Interviewer: The starting design is an 80-residue minibinder against a helix-turn-helix DNA binding domain protein from Caudoviricetes.

Target: MSVADEAKAAAEAEYPLATEASVSVEASVARMRRVPFAHGYQAGRLRGGIARTREIIELIQEEAPGLAIYIDRVLAERHPEEIGLVNAEVRS

Starting binder: MERLIRRLRELKEEYKELPPEMADNLSKIIDAIIKFLEKAMSLGSSPADREEIERERNKMLKEIGKILDSNSKLAMPGAQ

The two are predicted to dock like this:
């Protein structure tokens, strides 16, 4: 049974390229995990402040998702690398 | 809404352990959000009240943007 036959069997559920994208994301996370941080990942870096702002947005998302979208947009406008978690796959 | 405000206050307390500049900016962001939520809770559903909610929301967003801009040393490490 070939890989192509498996892909055809799952075609309506997923695309083969989505599997490759998923592996790339995991490889990127593994590389980040290997970077040594003495102070903890968020507290000693620029991303610490952005990560905390993202925590605020996630909290709001649970109770008032419409509001969270507006605030996430304000953050994303200033820090495009840190696209909001709720919209991570909306952009291509 | 009241639960969101309570949770935001709890989060604000947790952030006090952060470096003072970061804690201050995050606290200001949280305060702006709480102020909007309290105002929105005090208003009804009339067309005038909905317009005021939108104005207060936009004011909150503008304030958050200013706070994020004042974080330039956090957002642009090369500037320092």
């Amino acid at each position: 049974m070939s890989v192509a036959d498996e892909a055809k069997a799952a075609a309506e559920a997923e695309y083969p390229l989505a599997t490759e994208a998923s592996v790339s994301v995991e490889a990127s996370v593994a590389r980040m995990r290997r970077v040594p941080f003495a102070h903890g990942y968020q507290a000693g870096r620029l991303r610490g402040g952005i990560a905390r702002t993202r925590e605020i947005i996630e909290l709001i998302q649970e109770e008032a998702p419409g509001l969270a979208i507006y605030i996430d947009r304000v953050l994303a406008e200033r820090h495009p690398e840190e696209i909001g978690l709720v919209n991570a796959e909306v952009r291509s | 809404m009241e639960r969101l405000i309570r949770r935001l206050r709890e989060l604000k307390e947790e952030y006090k352990e952060l470096p003072p500049e970061m804690a201050d900016n995050l606290s200001k962001i949280i305060d702006a959000i709480i102020k909007f939520l309290e105002k929105a809770m005090s208003l009804g559903s009339s067309p005038a009240d909905r317009e005021e909610i939108e104005r207060e929301r936009n004011k909150m967003l503008k304030e958050i943007g200013k706070i994020l801009d004042s974080n330039s040393k956090l957002a642009m490490p090369g500037a320092q």

How does it sit?

Designer: Its three helices meet a hydrophobic stretch of the target, including Ile56, Leu59, Ile60 and Ile71, flanked by salt bridges. All structures and binding outcomes here are computed, not measured.

Interviewer: Swapped residues are always the binder's, and their contacts the target's. The first trial takes asparagine 25 to phenylalanine and asparagine 71 to tyrosine. Neither asparagine has a lasting contact. Could this tighten the hold?

Designer: Yes, a tighter hold is predicted, and this becomes the baseline. Phe25 rests against Gly49, Ile50 and Thr53, while Tyr71 meets Leu46 and Gly49 and hydrogen-bonds to Arg45's backbone. Together the rings probably bury an unused patch.

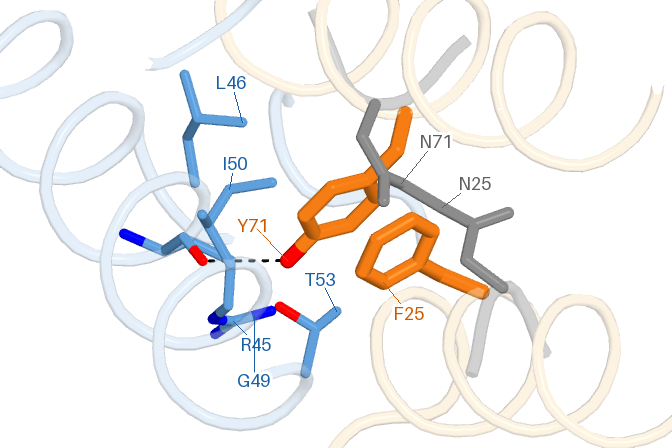
Asparagine 25 to phenylalanine and asparagine 71 to tyrosine, old side chains gray and new orange, with target Arg45, Leu46, Gly49 and Ile50 blue. Throughout, dashed lines are the polar contacts of just the one model drawn; only those that persist from model to model count as bonds in the text.

Interviewer: Tyr15 touches Ile56 and hydrogen-bonds to Glu55 and Arg52's backbone; Leu61 touches Tyr70, Ile71 and Val74. Is tyrosine 15 to isoleucine with leucine 61 to methionine a gain or a loss?

Designer: A predicted loss. Ile15 finds no stable partner and Met61 misses Ile71, so lost hydrogen bonds or thinner packing could be responsible.

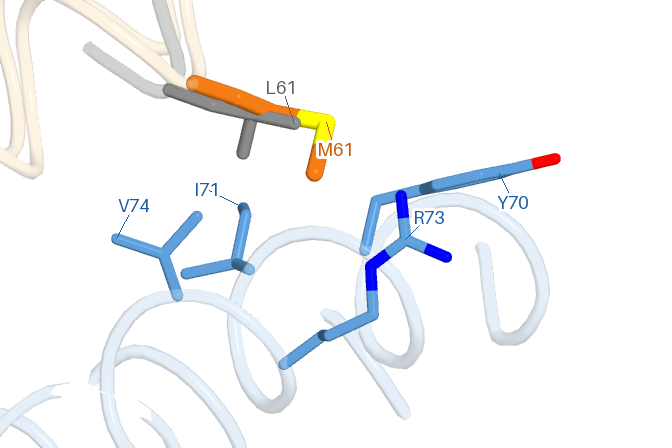
Leucine 61 to methionine, with target Tyr70, Ile71 and Val74.

Interviewer: Ile33 meets Ile60 and Ile71; Ala75 meets Gln42 and Leu46. Summarise the effect of isoleucine 33 to methionine with alanine 75 to glutamine.

Designer: Reduced binding, as modelled. Met33 adds Ile56, but Gln75 only grazes Arg45. A long polar side chain may fit poorly there, though either swap could be at fault.

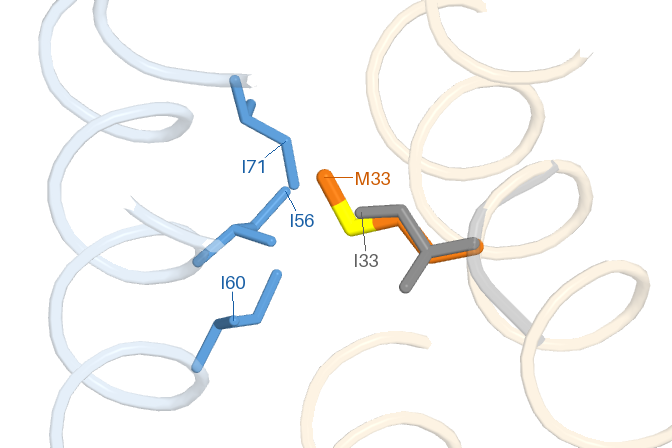
Isoleucine 33 to methionine, with target Ile56, Ile60 and Ile71.

Interviewer: Leu8 lies against Leu59, and Leu68 against Val74, Leu75 and Arg78. Should I expect leucine 8 to glutamate with leucine 68 to isoleucine to boost binding?

Designer: No, expect a steep decline. The binder cannot be placed reliably, so there are no contacts to interpret. Burying a charge against Leu59 is one plausible cause.

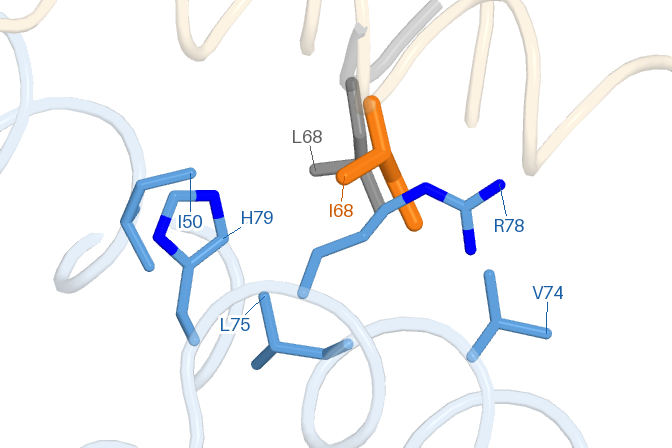
Leucine 68 to isoleucine, overlaid on the baseline pose, with target Val74, Leu75 and Arg78.

Interviewer: Glu21 touches Val3 and sits near the similarly charged Glu6; Leu68 sits as before. Does glutamate 21 to aspartate with leucine 68 to methionine lose affinity?

Designer: No, it gains predicted affinity, and both swaps enter the baseline. Asp21 keeps those neighbours and adds a salt bridge to Arg45, while Met68 loses Val74. The bridge may explain the gain, but it isn't tested alone.

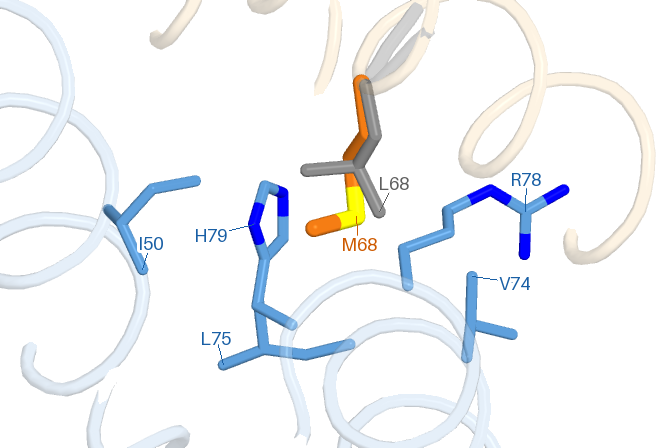
Leucine 68 to methionine, with target Val74, Leu75 and Arg78.

Interviewer: Leu11 touches Ile56 and Leu59. Any penalty from leucine 11 to lysine?

Designer: None predicted, and no bonus either, so the baseline stands. Lys11 keeps Leu59 and trades Ile56 for a salt bridge with Glu55, apparently an even exchange.

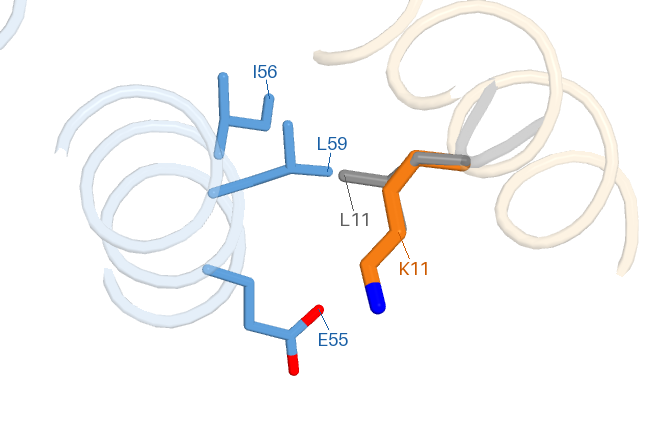
Leucine 11 to lysine, with target Glu55, Ile56 and Leu59.

Interviewer: Met22 covers Arg45, Gly48 and Gly49; Arg57 leans on Tyr70 and hydrogen-bonds to it. Could methionine 22 to serine with arginine 57 to tryptophan tighten the hold?

Designer: No, the modelled hold loosens. Ser22 only brushes Arg45 and Gly49, and Trp57 meets Leu67 and Tyr70 without the hydrogen bond. Either loss could matter.

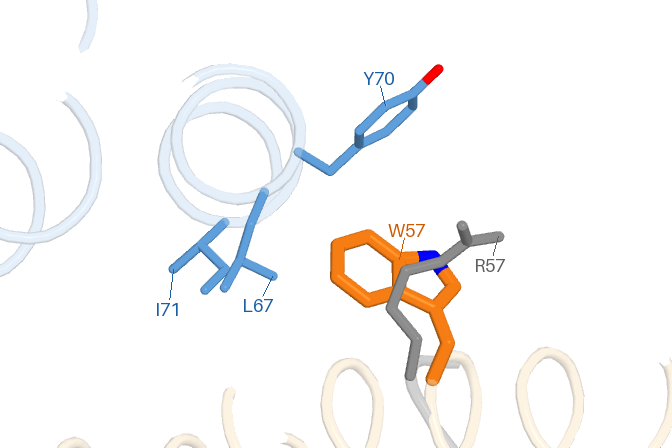
Arginine 57 to tryptophan, with target Leu67 and Tyr70.

Interviewer: Back to Leu11, on Ile56 and Leu59. Is leucine 11 to alanine a gain or a loss?

Designer: Seemingly neither; the prediction is a wash, and leucine stays. Ala11 hardly reaches Leu59, suggesting that packing here contributes little.

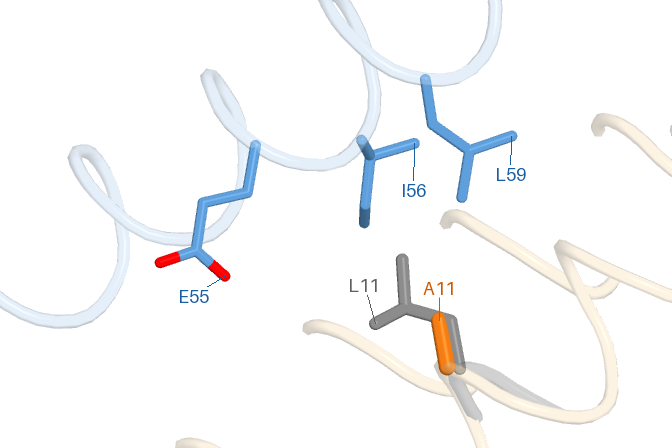
Leucine 11 to alanine, with target Glu55, Ile56 and Leu59.

Interviewer: Ala75 now touches just Leu46. Summarise the consequence of alanine 75 to valine.

Designer: Enhanced predicted binding, giving a new baseline. Val75 contacts Val3, Gln42, Arg45 and Leu46, and its backbone hydrogen-bonds to Gln42. Two extra methyl groups probably fill a gap, outweighing hydrogen bonds lost by binder Tyr71 and Ser72.

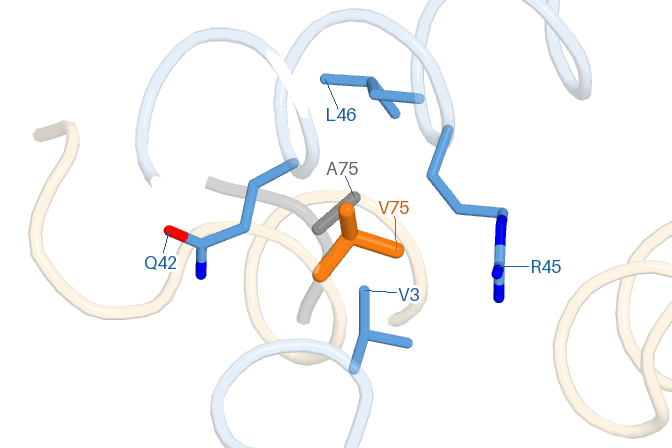
Alanine 75 to valine, with target Val3, Gln42, Arg45 and Leu46.

Interviewer: Glu38 has no regular partner, and Ser72 skims Leu46 and His79. Should I expect a boost from glutamate 38 to lysine with serine 72 to glutamate?

Designer: No, expect no change; neither is kept. Lys38 stays unengaged, while Glu72 meets Leu46 and hydrogen-bonds to His79, perhaps only repaying the cost of shedding water.

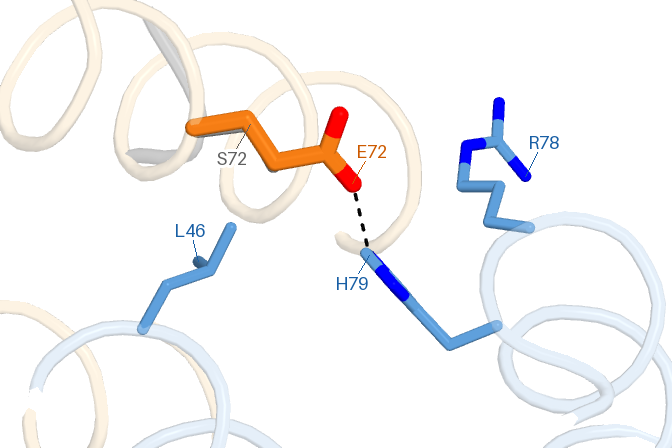
Serine 72 to glutamate, with target Leu46 and His79.

Interviewer: Met68 touches Leu75 and Arg78; Met76, in the binder's tail, touches Gln42, Ala43 and Leu46. Does methionine 68 to tryptophan with methionine 76 to threonine lose affinity?

Designer: Yes, predicted affinity falls sharply. Trp68 adds Leu46, Ile50 and His79, but Thr76 retains only Gln42, and the binder's second helix loses contacts with Thr53 and Ile56. The ring may disturb the fit, or the tail may lose its grip.

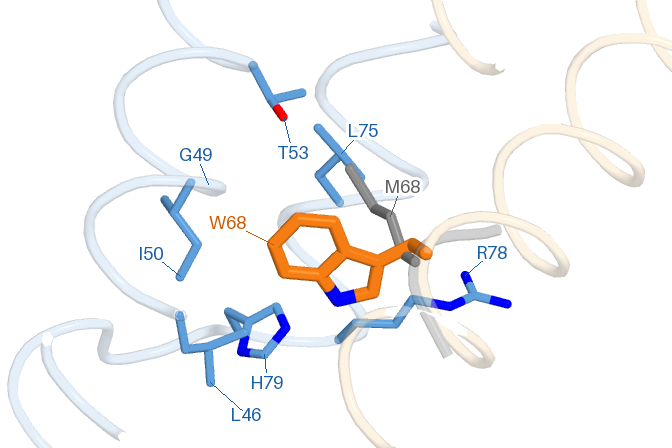
Methionine 68 to tryptophan, with target Ile50, Leu75, Arg78 and His79.

Interviewer: Leu4 meets Ile60 and Glu63; Tyr15 still holds Arg52, Glu55 and Ile56. Any penalty from leucine 4 to methionine with tyrosine 15 to lysine?

Designer: None computed, nor any bonus, so neither is kept. Met4 adds Ala64. Lys15 forms a salt bridge with Glu55, possibly offsetting the missing ring and its closeness to positive Arg52.

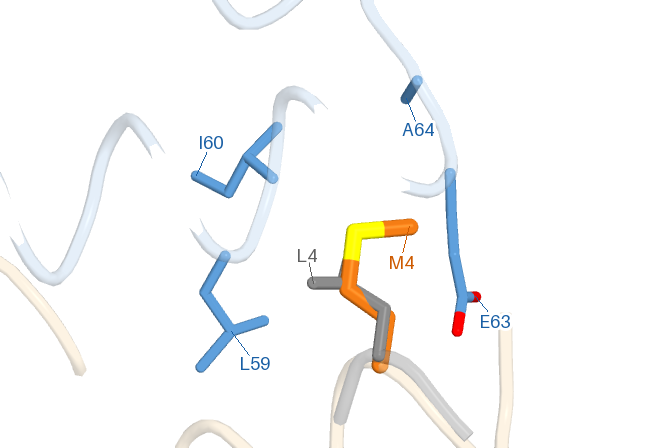
Leucine 4 to methionine, with target Ile60, Glu63 and Ala64.

Interviewer: Leu26 rests on Arg52 and Thr53. Could leucine 26 to arginine, with that same leucine 4 to methionine swap, tighten the hold?

Designer: No, a looser hold is predicted. Met4 again adds Ala64. Arg26 hydrogen-bonds to the backbones of Gly48 and Gly49 but crowds Arg52, which loses contacts with binder Tyr15 and Leu18. Repulsion between the arginines is a likely contributor.

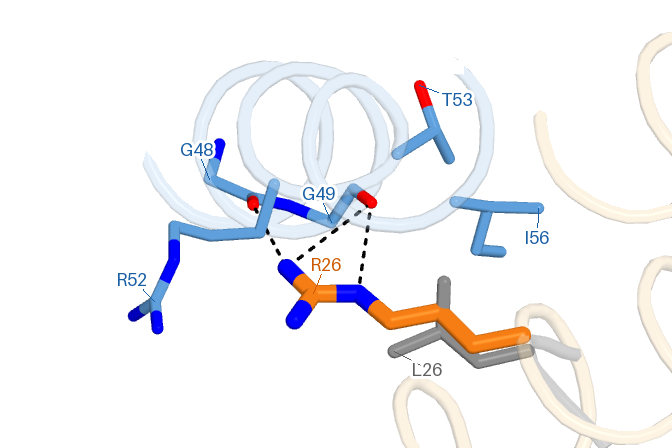
Leucine 26 to arginine, with target Gly48, Gly49 and Arg52.

Interviewer: Ile29 touches Ile56; Met76 covers Gln42, Ala43 and Leu46. Is isoleucine 29 to leucine with methionine 76 to threonine a gain or a loss?

Designer: A loss, as modelled. Leu29 adds Thr53, while Thr76 scarcely reaches Gln42. Threonine again looks too short, though it is never tried alone.

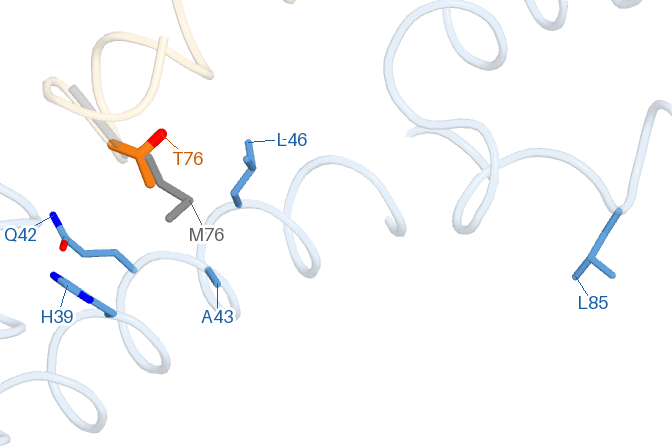
Methionine 76 to threonine, with target Gln42, Ala43 and Leu46.

Interviewer: Asp21 touches Val3 and pairs with Arg45; Met76 sits as before. Summarise aspartate 21 to tryptophan with methionine 76 to leucine.

Designer: Greatly reduced predicted binding. Trp21 contacts Ser2, Val3 and Arg45 and hydrogen-bonds to Glu6, while Leu76 merely grazes His39. These contacts probably cannot replace the salt bridge and the methionine's packing.

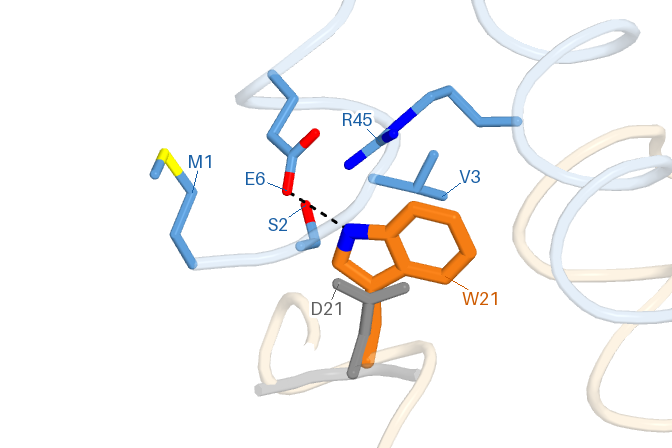
Aspartate 21 to tryptophan, with target Val3, Glu6 and Arg45.

Interviewer: Leu11 touches Ile56 and Leu59; Met68 touches Leu75 and Arg78. Should I expect a boost from leucine 11 to lysine with methionine 68 to leucine?

Designer: Yes, a boost is predicted, and both join the baseline. Lys11 touches only Leu59, and Leu68 regains Val74. Lysine alone makes no clear difference on an earlier baseline, which hints that the restored leucine helps.

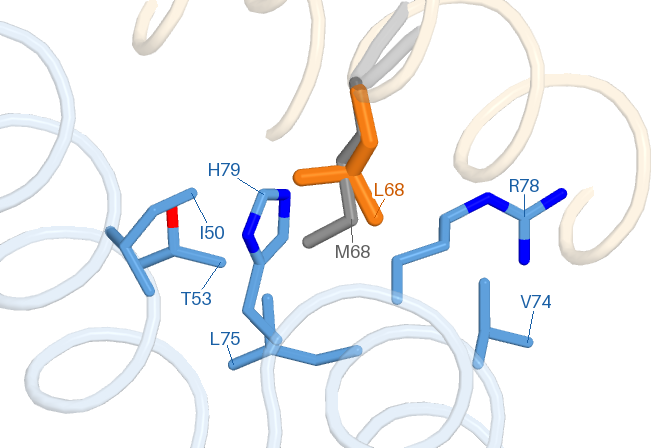
Methionine 68 to leucine, with target Val74, Leu75 and Arg78.

Interviewer: Met22 lies across Arg45, Gly48 and Gly49. Does methionine 22 to phenylalanine lose affinity?

Designer: Yes, the computed loss is large. Phe22 keeps those partners and adds Arg52, so the contacts don't explain it. Perhaps a rigid ring follows the exposed glycine backbone less well than flexible methionine.

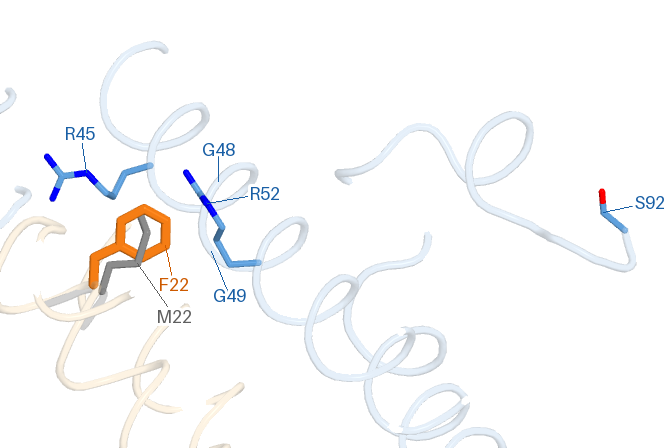
Methionine 22 to phenylalanine, with target Arg45, Gly48, Gly49 and Arg52.

Interviewer: Which design is best overall?

Designer: The one carrying Lys11, Asp21, Phe25, Tyr71 and Val75, with Leu68 restored. It is predicted to bind far better than the start, with a confidently modelled interface.

Final binder: MERLIRRLREKKEEYKELPPDMADFLSKIIDAIIKFLEKAMSLGSSPADREEIERERNKMLKEIGKILDSYSKLVMPGAQ

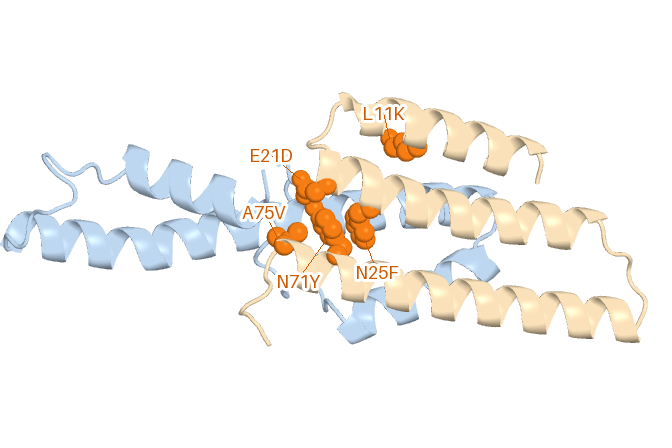
The final complex, target pale blue and binder pale orange, with side chains that differ from the start as orange spheres.

Interviewer: What does this target want from a binder?

Designer: The predictions favor keeping a hydrophobic core, including binder Leu8, Ile33, Leu61 and Leu68, and extending it toward target Leu46 and Gly49. That means aromatic rings at binder positions 25 and 71, compact valine at 75, and flexible methionines at 22 and 76. Around the edge, they favor binder Asp21 facing target Arg45, and a polar partner for target Glu55 at binder position 15. Position 11 is tolerant.

They disfavor phenylalanine at 22 and, less certainly because the swaps come paired, charge at 8 or 26, tryptophan at 21 or 68, and shorter side chains at 22 or 76. Extra contacts from a bigger residue do not guarantee better predicted binding.